# Side-chain changes in a nanobody against a Nonlabens STAS/SEC14 protein

Our target was a STAS/SEC14 domain-containing protein from Nonlabens.

Target sequence: MKELRYYDLGYSEVFIFENYLINQIKEGEIVTVDHAQVLKAMINKHFSNRKMIYIGNRVHSYSVNPLVYLKVAEIDNLLGIGIVANSEIKQSTANYEKQFSAKPFKIFSNMNEAIVWATEQISLWT

Starting nanobody, numbered sequentially along the chain: QWQLVESGGGLVQAGGSLRLSCTASGFPVSNHLTGWYRQTAGNEREWVAFISHLGFTKYADSVKGRFTISRDNAKNTVYLQMNSLKPEDTAVYYCATTVGRGESTLSWGQGTPVTVSS

Predicted starting complex, target first:
Amino acid sequence: MKELRYYDLGYSEVFIFENYLINQIKEGEIVTVDHAQVLKAMINKHFSNRKMIYIGNRVHSYSVNPLVYLKVAEIDNLLGIGIVANSEIKQSTANYEKQFSAKPFKIFSNMNEAIVWATEQISLWT
Amino acid sequence: QWQLVESGGGLVQAGGSLRLSCTASGFPVSNHLTGWYRQTAGNEREWVAFISHLGFTKYADSVKGRFTISRDNAKNTVYLQMNSLKPEDTAVYYCATTVGRGESTLSWGQGTPVTVSS
Repeated sequence: MKELRYYDLGYSEVFIFENYLINQIKEGEIVTVDHAQVLKAMINKHFSNRKMIYIGNRVHSYSVNPLVYLKVAEIDNLLGIGIVANSEIKQSTANYEKQFSAKPFKIFSNMNEAIVWATEQISLWT
Repeated sequence: QWQLVESGGGLVQAGGSLRLSCTASGFPVSNHLTGWYRQTAGNEREWVAFISHLGFTKYADSVKGRFTISRDNAKNTVYLQMNSLKPEDTAVYYCATTVGRGESTLSWGQGTPVTVSS
């Protein structure tokens, strides 16, 4: 990727790459359907003609309204969701959330593994 | 006025190290994403590394494991430690920082040249 695109949303930072994005949500946030709508618009803007992977970097503790996953399912060019969580508690929380996702959903202990997985998923599609 | 000044460039042999500095004035660098980019003659600037407002760091594949970005808030400075330098790392290095909320634009420094001899 030649250029980094970045969003400071107040409640999160989003880093846009060629075939994936990384979202890092601030401590104490509650992720709602409105947040998912913003994400959908961002994906439509930056990935409108190609497949992509969402990577959530769970550095901080936050909660997700499960109805978010219904909105996320509407995003046709989203192939999958990767969650990077560096503690057993955060991994367990993400494992609970996995049941609500219609998209492939995988949990990683480090960002490098998530990016490799994203690249592999994109390669299998093309 | 907001300014970014890069320093620390120079001539170094392959395998050597340099530390680049990007000192900000007029704003606290810790409130912004700061990145390092590099450019060779006749080519586009390419992204090298960034450190975000919330401390997330990422590196281009070509420098991963060799370069380290860090921030010293007391000195209002972002560093790029460049180890195991290769002739291919020869470029003018620029720092840039984000401006505004939402989709951010970049404000650039003037650049510091780095030459890696074989």

Every structure and every effect on binding described here was predicted by computation, not measured.

## G102H

We began in the binder's CDR3 with G102H, which was disfavored by the calculation. G102 had made a backbone-to-backbone hydrogen bond with target D8, and with histidine there, the nanobody could not be placed reliably. Glycine permits close approaches and unusual backbone angles, which this loop may have needed. The parent sequence, meaning the best design so far, remained the starting one.

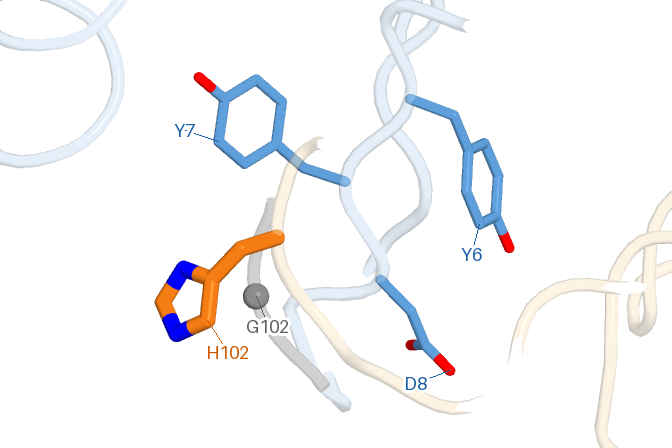
G102H beside target Y6, Y7 and D8, with the old side chain gray, the new one orange and the target's residues blue. The close-ups each come from a single predicted structure, whose polar contacts are dashed; some don't hold up in repeat predictions, and the text doesn't count them.

## L54R

Next came L54R, in CDR2, and it underperformed in silico. The leucine had rested against target E13 and K26. You might expect arginine to pair with the glutamate, but it could also bring a positive charge near the lysine and spoil the packing. That remained conjecture, since no dependable pose emerged, and we kept the leucine.

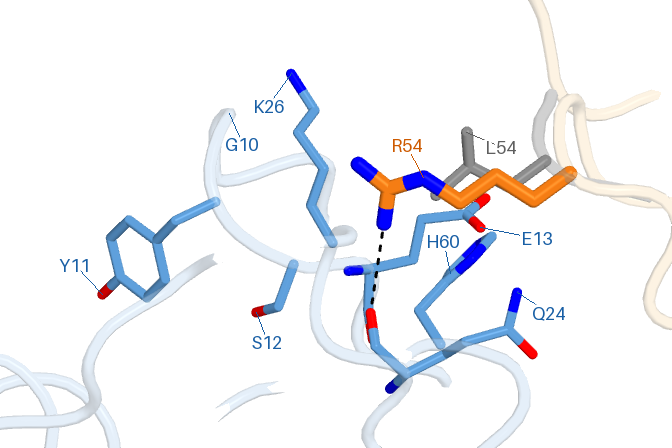
L54R with nearby target residues, including E13, Q24 and K26.

## F56R

F56R was predicted to be deleterious. In the parent sequence, this CDR2 ring lay against target F15, I22 and M111, a hydrophobic patch. The variant gave no trustworthy complex, plausibly because burying a charge among such residues is costly. Phenylalanine stayed.

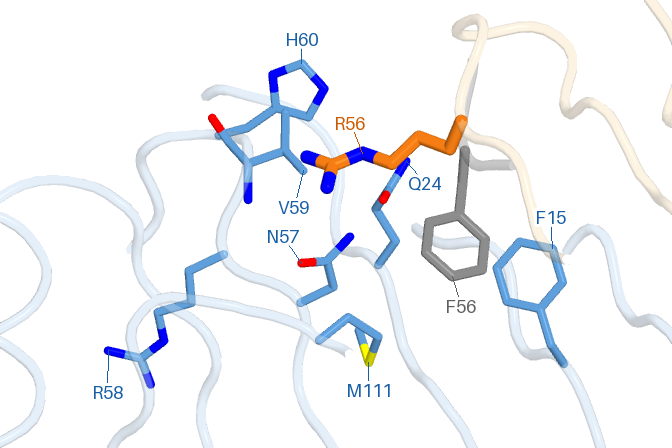
F56R laid onto the earlier design's pose, near target F15, Q24, N57 and M111.

## F56I and R101L

This round combined F56I with R101L, and the modelled interaction got weaker. Binder F56 had covered the hydrophobic patch, while R101, in CDR3, had packed against target D8 and formed a salt bridge with it. The pair thus removed both an aromatic ring and a positive charge. With the variant's placement uncertain, we could not divide the blame, and neither change was kept.

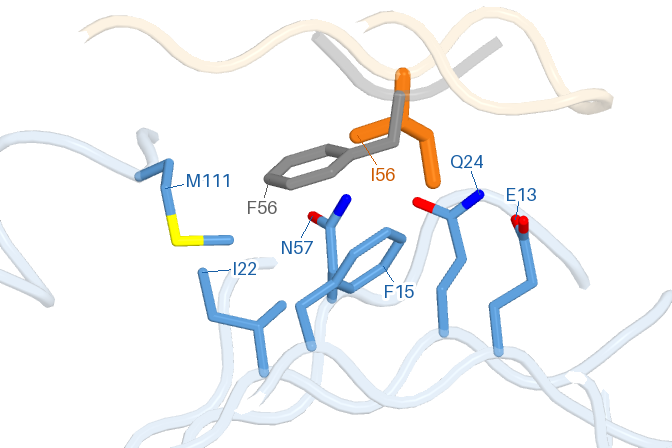
F56I laid onto the earlier design's pose, near target F15, I22 and M111.

## H53R

H53R, in CDR2, outperformed the parent sequence in silico. The histidine had engaged target E13 through a backbone hydrogen bond. Arginine preserved that bond and added a salt bridge with target D8 and a hydrogen bond to the backbone of target G10. Its length and charge apparently let it reach partners that histidine had left unused. We carried R53 forward.

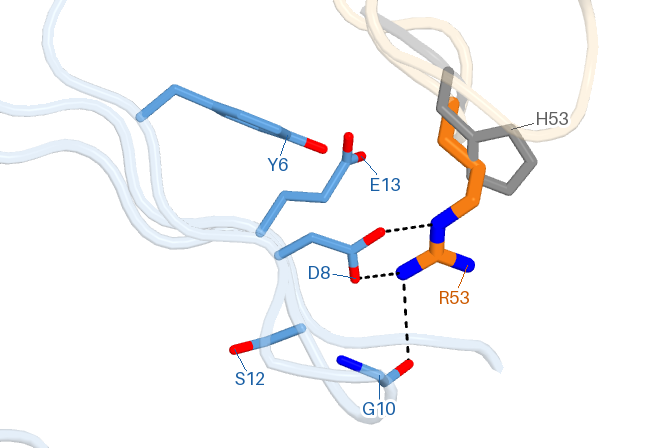
H53R among target Y6, D8, G10, S12 and E13.

## L54V and R101H

Together, L54V and R101H were strongly disfavored by the calculation. Binder L54 had packed against target E13 and K26, with backbone hydrogen bonds to E13 and Q24, and binder R101 had paired with target D8. The variant had no reliable pose to inspect. Valine has less reach than leucine, and histidine is shorter than arginine and mostly uncharged, so either could have contributed. Both were dropped.

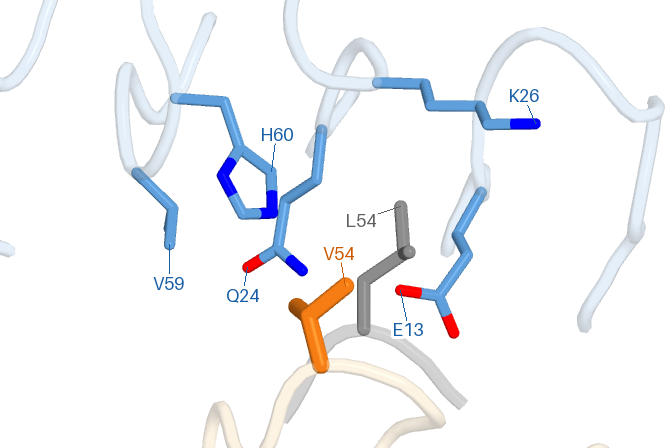
L54V near target E13, Q24, K26, V59 and H60.

## E103Q

E103Q was predicted to be harmful. This CDR3 glutamate had formed salt bridges with target R5 and K45, and had both hydrogen-bonded and packed with target Y7. Glutamine, similar in shape but neutral, held no lasting contact.

Notice that the neighbors suffered too: binder R101 lost its packing on target D8, and G102 its backbone bond there, although L54 gained packing on target Q24. The negative charge probably helped anchor this stretch of the loop, and E103 stayed.

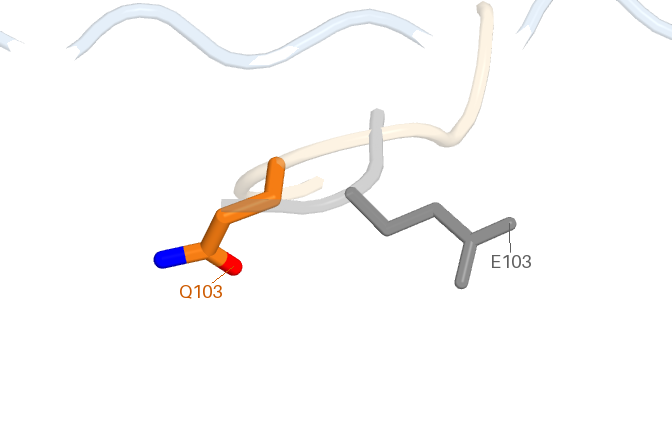
E103Q with the old binder laid onto the new pose, and no target residue close enough to be drawn.

## L106F

With L106F, the modelled interaction got stronger. The leucine, late in CDR3, had made no consistent contact, whereas phenylalanine packed against target L4. The larger ring presumably bridged a gap to that hydrophobic side chain. F106 joined the parent sequence.

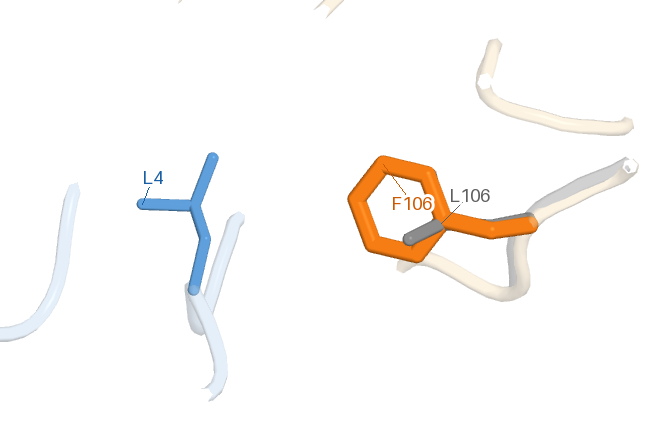
L106F beside target L4.

## R53Y and F56Y

The pair R53Y and F56Y underperformed by a wide margin in silico, leaving no credible arrangement of the complex. A tyrosine at binder position 53 could not reproduce arginine's salt bridge with target D8. At position 56 it kept a ring, but added a hydroxyl where phenylalanine had met the nonpolar target residues F15 and I22. Either cost was plausible, and this round could not separate them. We kept R53 and F56.

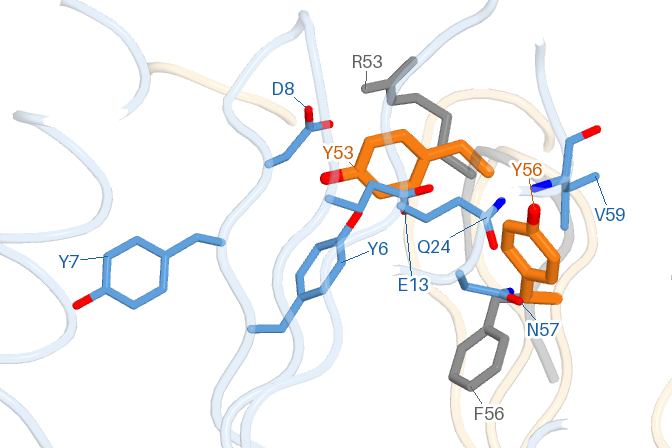
R53Y and F56Y laid onto the earlier design's pose, near target residues including D8, E13, Q24 and N57.

## G102D

G102D was predicted to be highly deleterious. The aspartate only grazed target Y7, and the backbone bond to target D8 passed from binder position 102 to R101. Meanwhile, binder E103 lost its hydrogen bond to target Y7, and S104 its packing on target Y6.

Repulsion from D8 may have played a part. But recall that histidine had also been disfavored here, which suggested that the loop had trouble accommodating a side chain at all. Glycine remained.

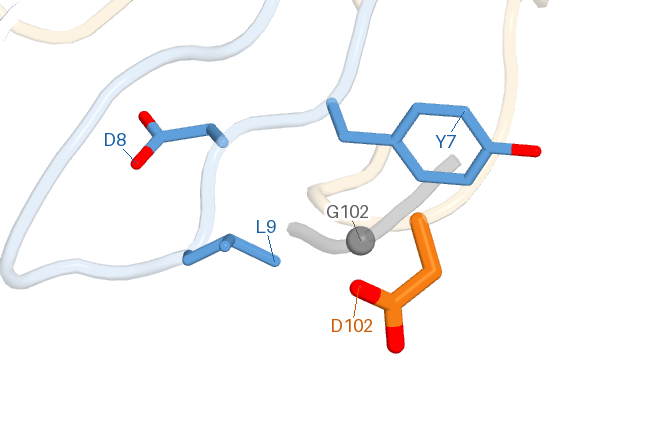
G102D beside target Y7, D8 and L9.

## F56S

The modelled interaction became much weaker with F56S. Phenylalanine had been in contact with target F15 and I22, and the serine variant could not be positioned with confidence. A small polar side chain would probably leave that greasy surface uncovered. The parent sequence stood.

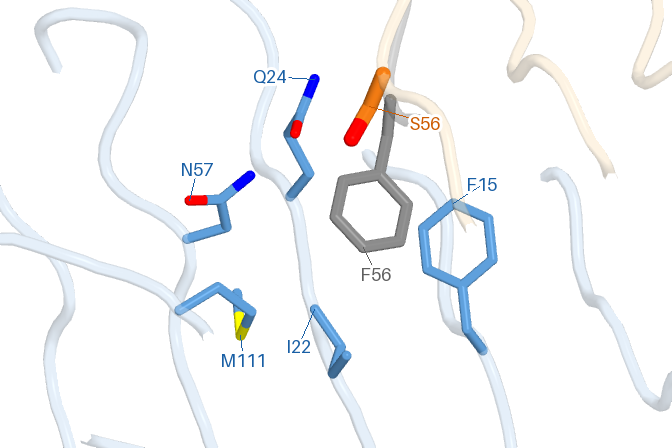
F56S laid onto the earlier design's pose, with target F15, I22, Q24, N57 and M111.

## S52W

The calculation heavily disfavored S52W. This CDR2 serine had hydrogen-bonded to target E13 while sitting against target F15. Tryptophan removed the hydroxyl and likely demanded more room than the site offered, though we had no dependable structure to confirm a clash. Serine was retained.

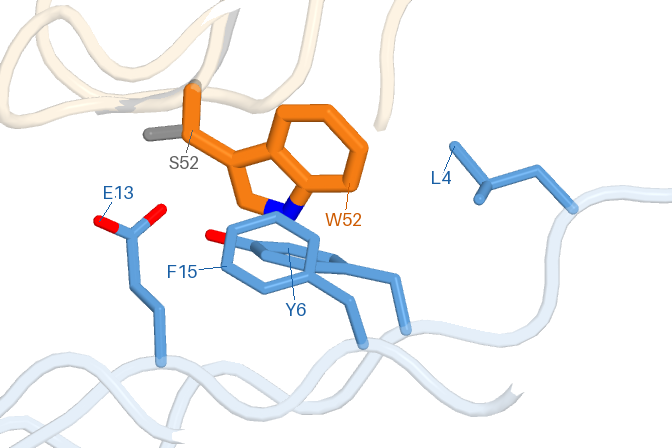
S52W laid onto the earlier design's pose, with target L4, Y6, E13 and F15.

## N31D

N31D, in CDR1, was predicted to be neutral. Asparagine and aspartate alike only brushed target D8, so the position seemed too peripheral for the added charge to matter. Elsewhere, binder F56 picked up packing on target M111, with no evident net benefit. The change was not carried forward.

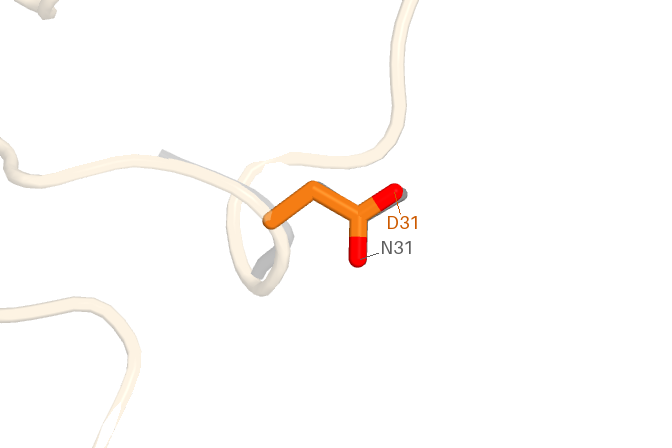
N31D, with no target residue near enough to be drawn.

## T98S and S104A

This round paired T98S with S104A, both in CDR3, and the calculation favored the result. Both positions packed on target Y6 before and after. Alanine gave up the serine's side-chain hydrogen bond to the Y6 backbone, yet the backbone-to-backbone bond survived. Farther off, binder R53 gained packing on target E13, and E103 a salt bridge with target R5.

Perhaps the smaller side chains let the loop settle more comfortably around Y6. Neither change was tested alone, so the credit went to the pair, and both entered the parent sequence.

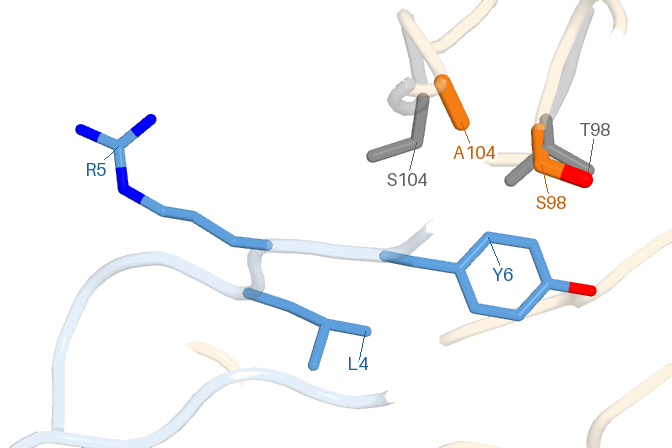
T98S and S104A beside target L4, R5 and Y6.

## F56I

F56I, this time by itself, was predicted to be very harmful. Isoleucine still touched target F15, but its other partner was the polar Q24 instead of I22. Being hydrophobic was evidently not enough: the patch seemed to call for the reach and flat face of a phenyl ring. We again kept F56.

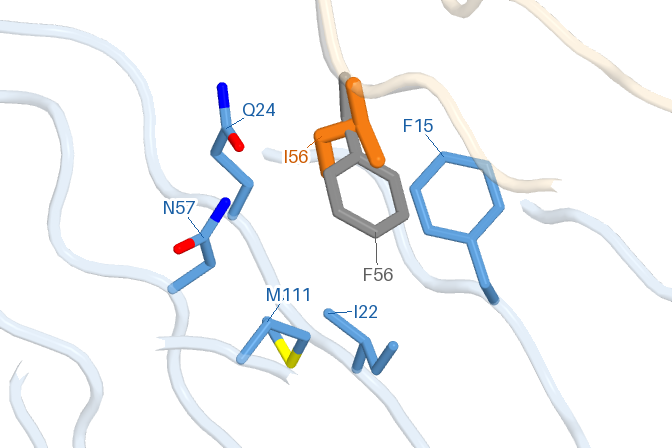
F56I among target F15, I22, Q24, N57 and M111.

## S98L

S98L underperformed severely in silico. Serine had fitted against target Y6, and the leucine variant yielded no convincing pose. Since threonine and serine had both been accommodated, the likely reading was that this spot suited a small, perhaps polar, side chain. S98 stayed.

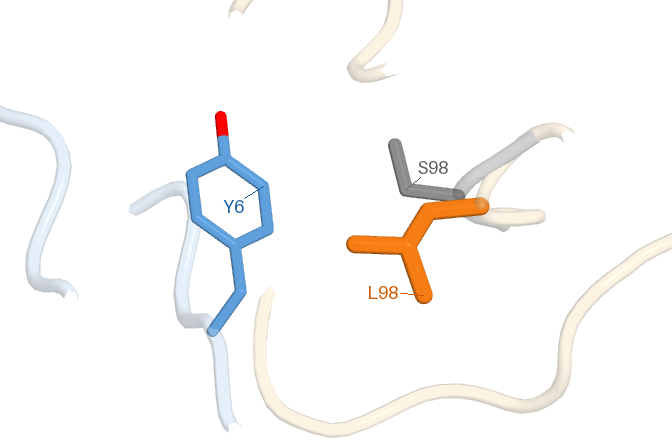
S98L beside target Y6.

## K58V

K58V, in CDR2, was predicted to be beneficial. Lysine had leaned on target F17, whereas valine packed against target L4 and F15, a sensible setting for a compact nonpolar group.

The binder's framework also became involved. Y37 gained a hydrogen bond to the backbone of target L4, while W47 made a backbone-to-backbone bond with target K2 and packed on E3. In exchange, binder L33, F50 and R53 lost their packing on target L4, F15 and E13, respectively. The gain may therefore have reflected a broader reseating as well as the valine's own contacts. We kept V58.

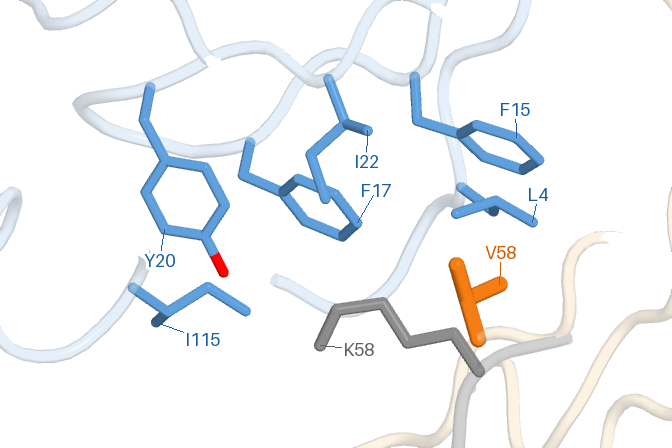
K58V with surrounding target residues, including L4, F15 and F17.

## H53R, K58V, T98S, S104A and L106F together

That last variant was the best overall. It carried these five changes, far outperformed the starting nanobody in silico, and had a confidently predicted interface.

Final sequence: QWQLVESGGGLVQAGGSLRLSCTASGFPVSNHLTGWYRQTAGNEREWVAFISRLGFTVYADSVKGRFTISRDNAKNTVYLQMNSLKPEDTAVYYCATSVGRGEATFSWGQGTPVTVSS

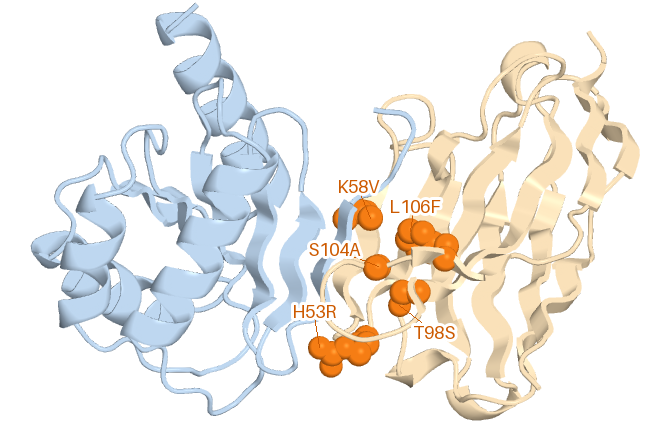
The whole final complex, with the target pale blue, the binder pale orange and the side chains that differ from the start as orange spheres.

So what did this target want from a binder? First, the predictions favored nonpolar cover for its hydrophobic surface. Binder F56 ended up against target F15, I22, N57 and M111, and every variant that replaced it fell behind. Binder L33, W47, F50 and V58 extended the cover across target L4, Y6, F15 and F17. Phenylalanine was also favored at binder position 106, although its contact with L4 was not a steady feature of the final model.

Second, they favored complementary charges and polar partners: arginine at binder position 53 for target D8, glutamate at 103 for target K45, and a small serine at 52 for target E13, with L54 packed alongside. Binder R101 also paired with D8, but was never changed in isolation.

Third, they favored a close approach by CDR3 to the target strand from Y6 to D8, with glycine at 102 and small residues at 98 and 104. Here binder G102 and A104 bonded to the target through their backbones.

What the predictions argued against was added bulk at binder positions 52, 98 or 102, arginine at 54, loss of the negative charge at 103, and trading the phenyl ring at 56 for a charged, small or branched side chain.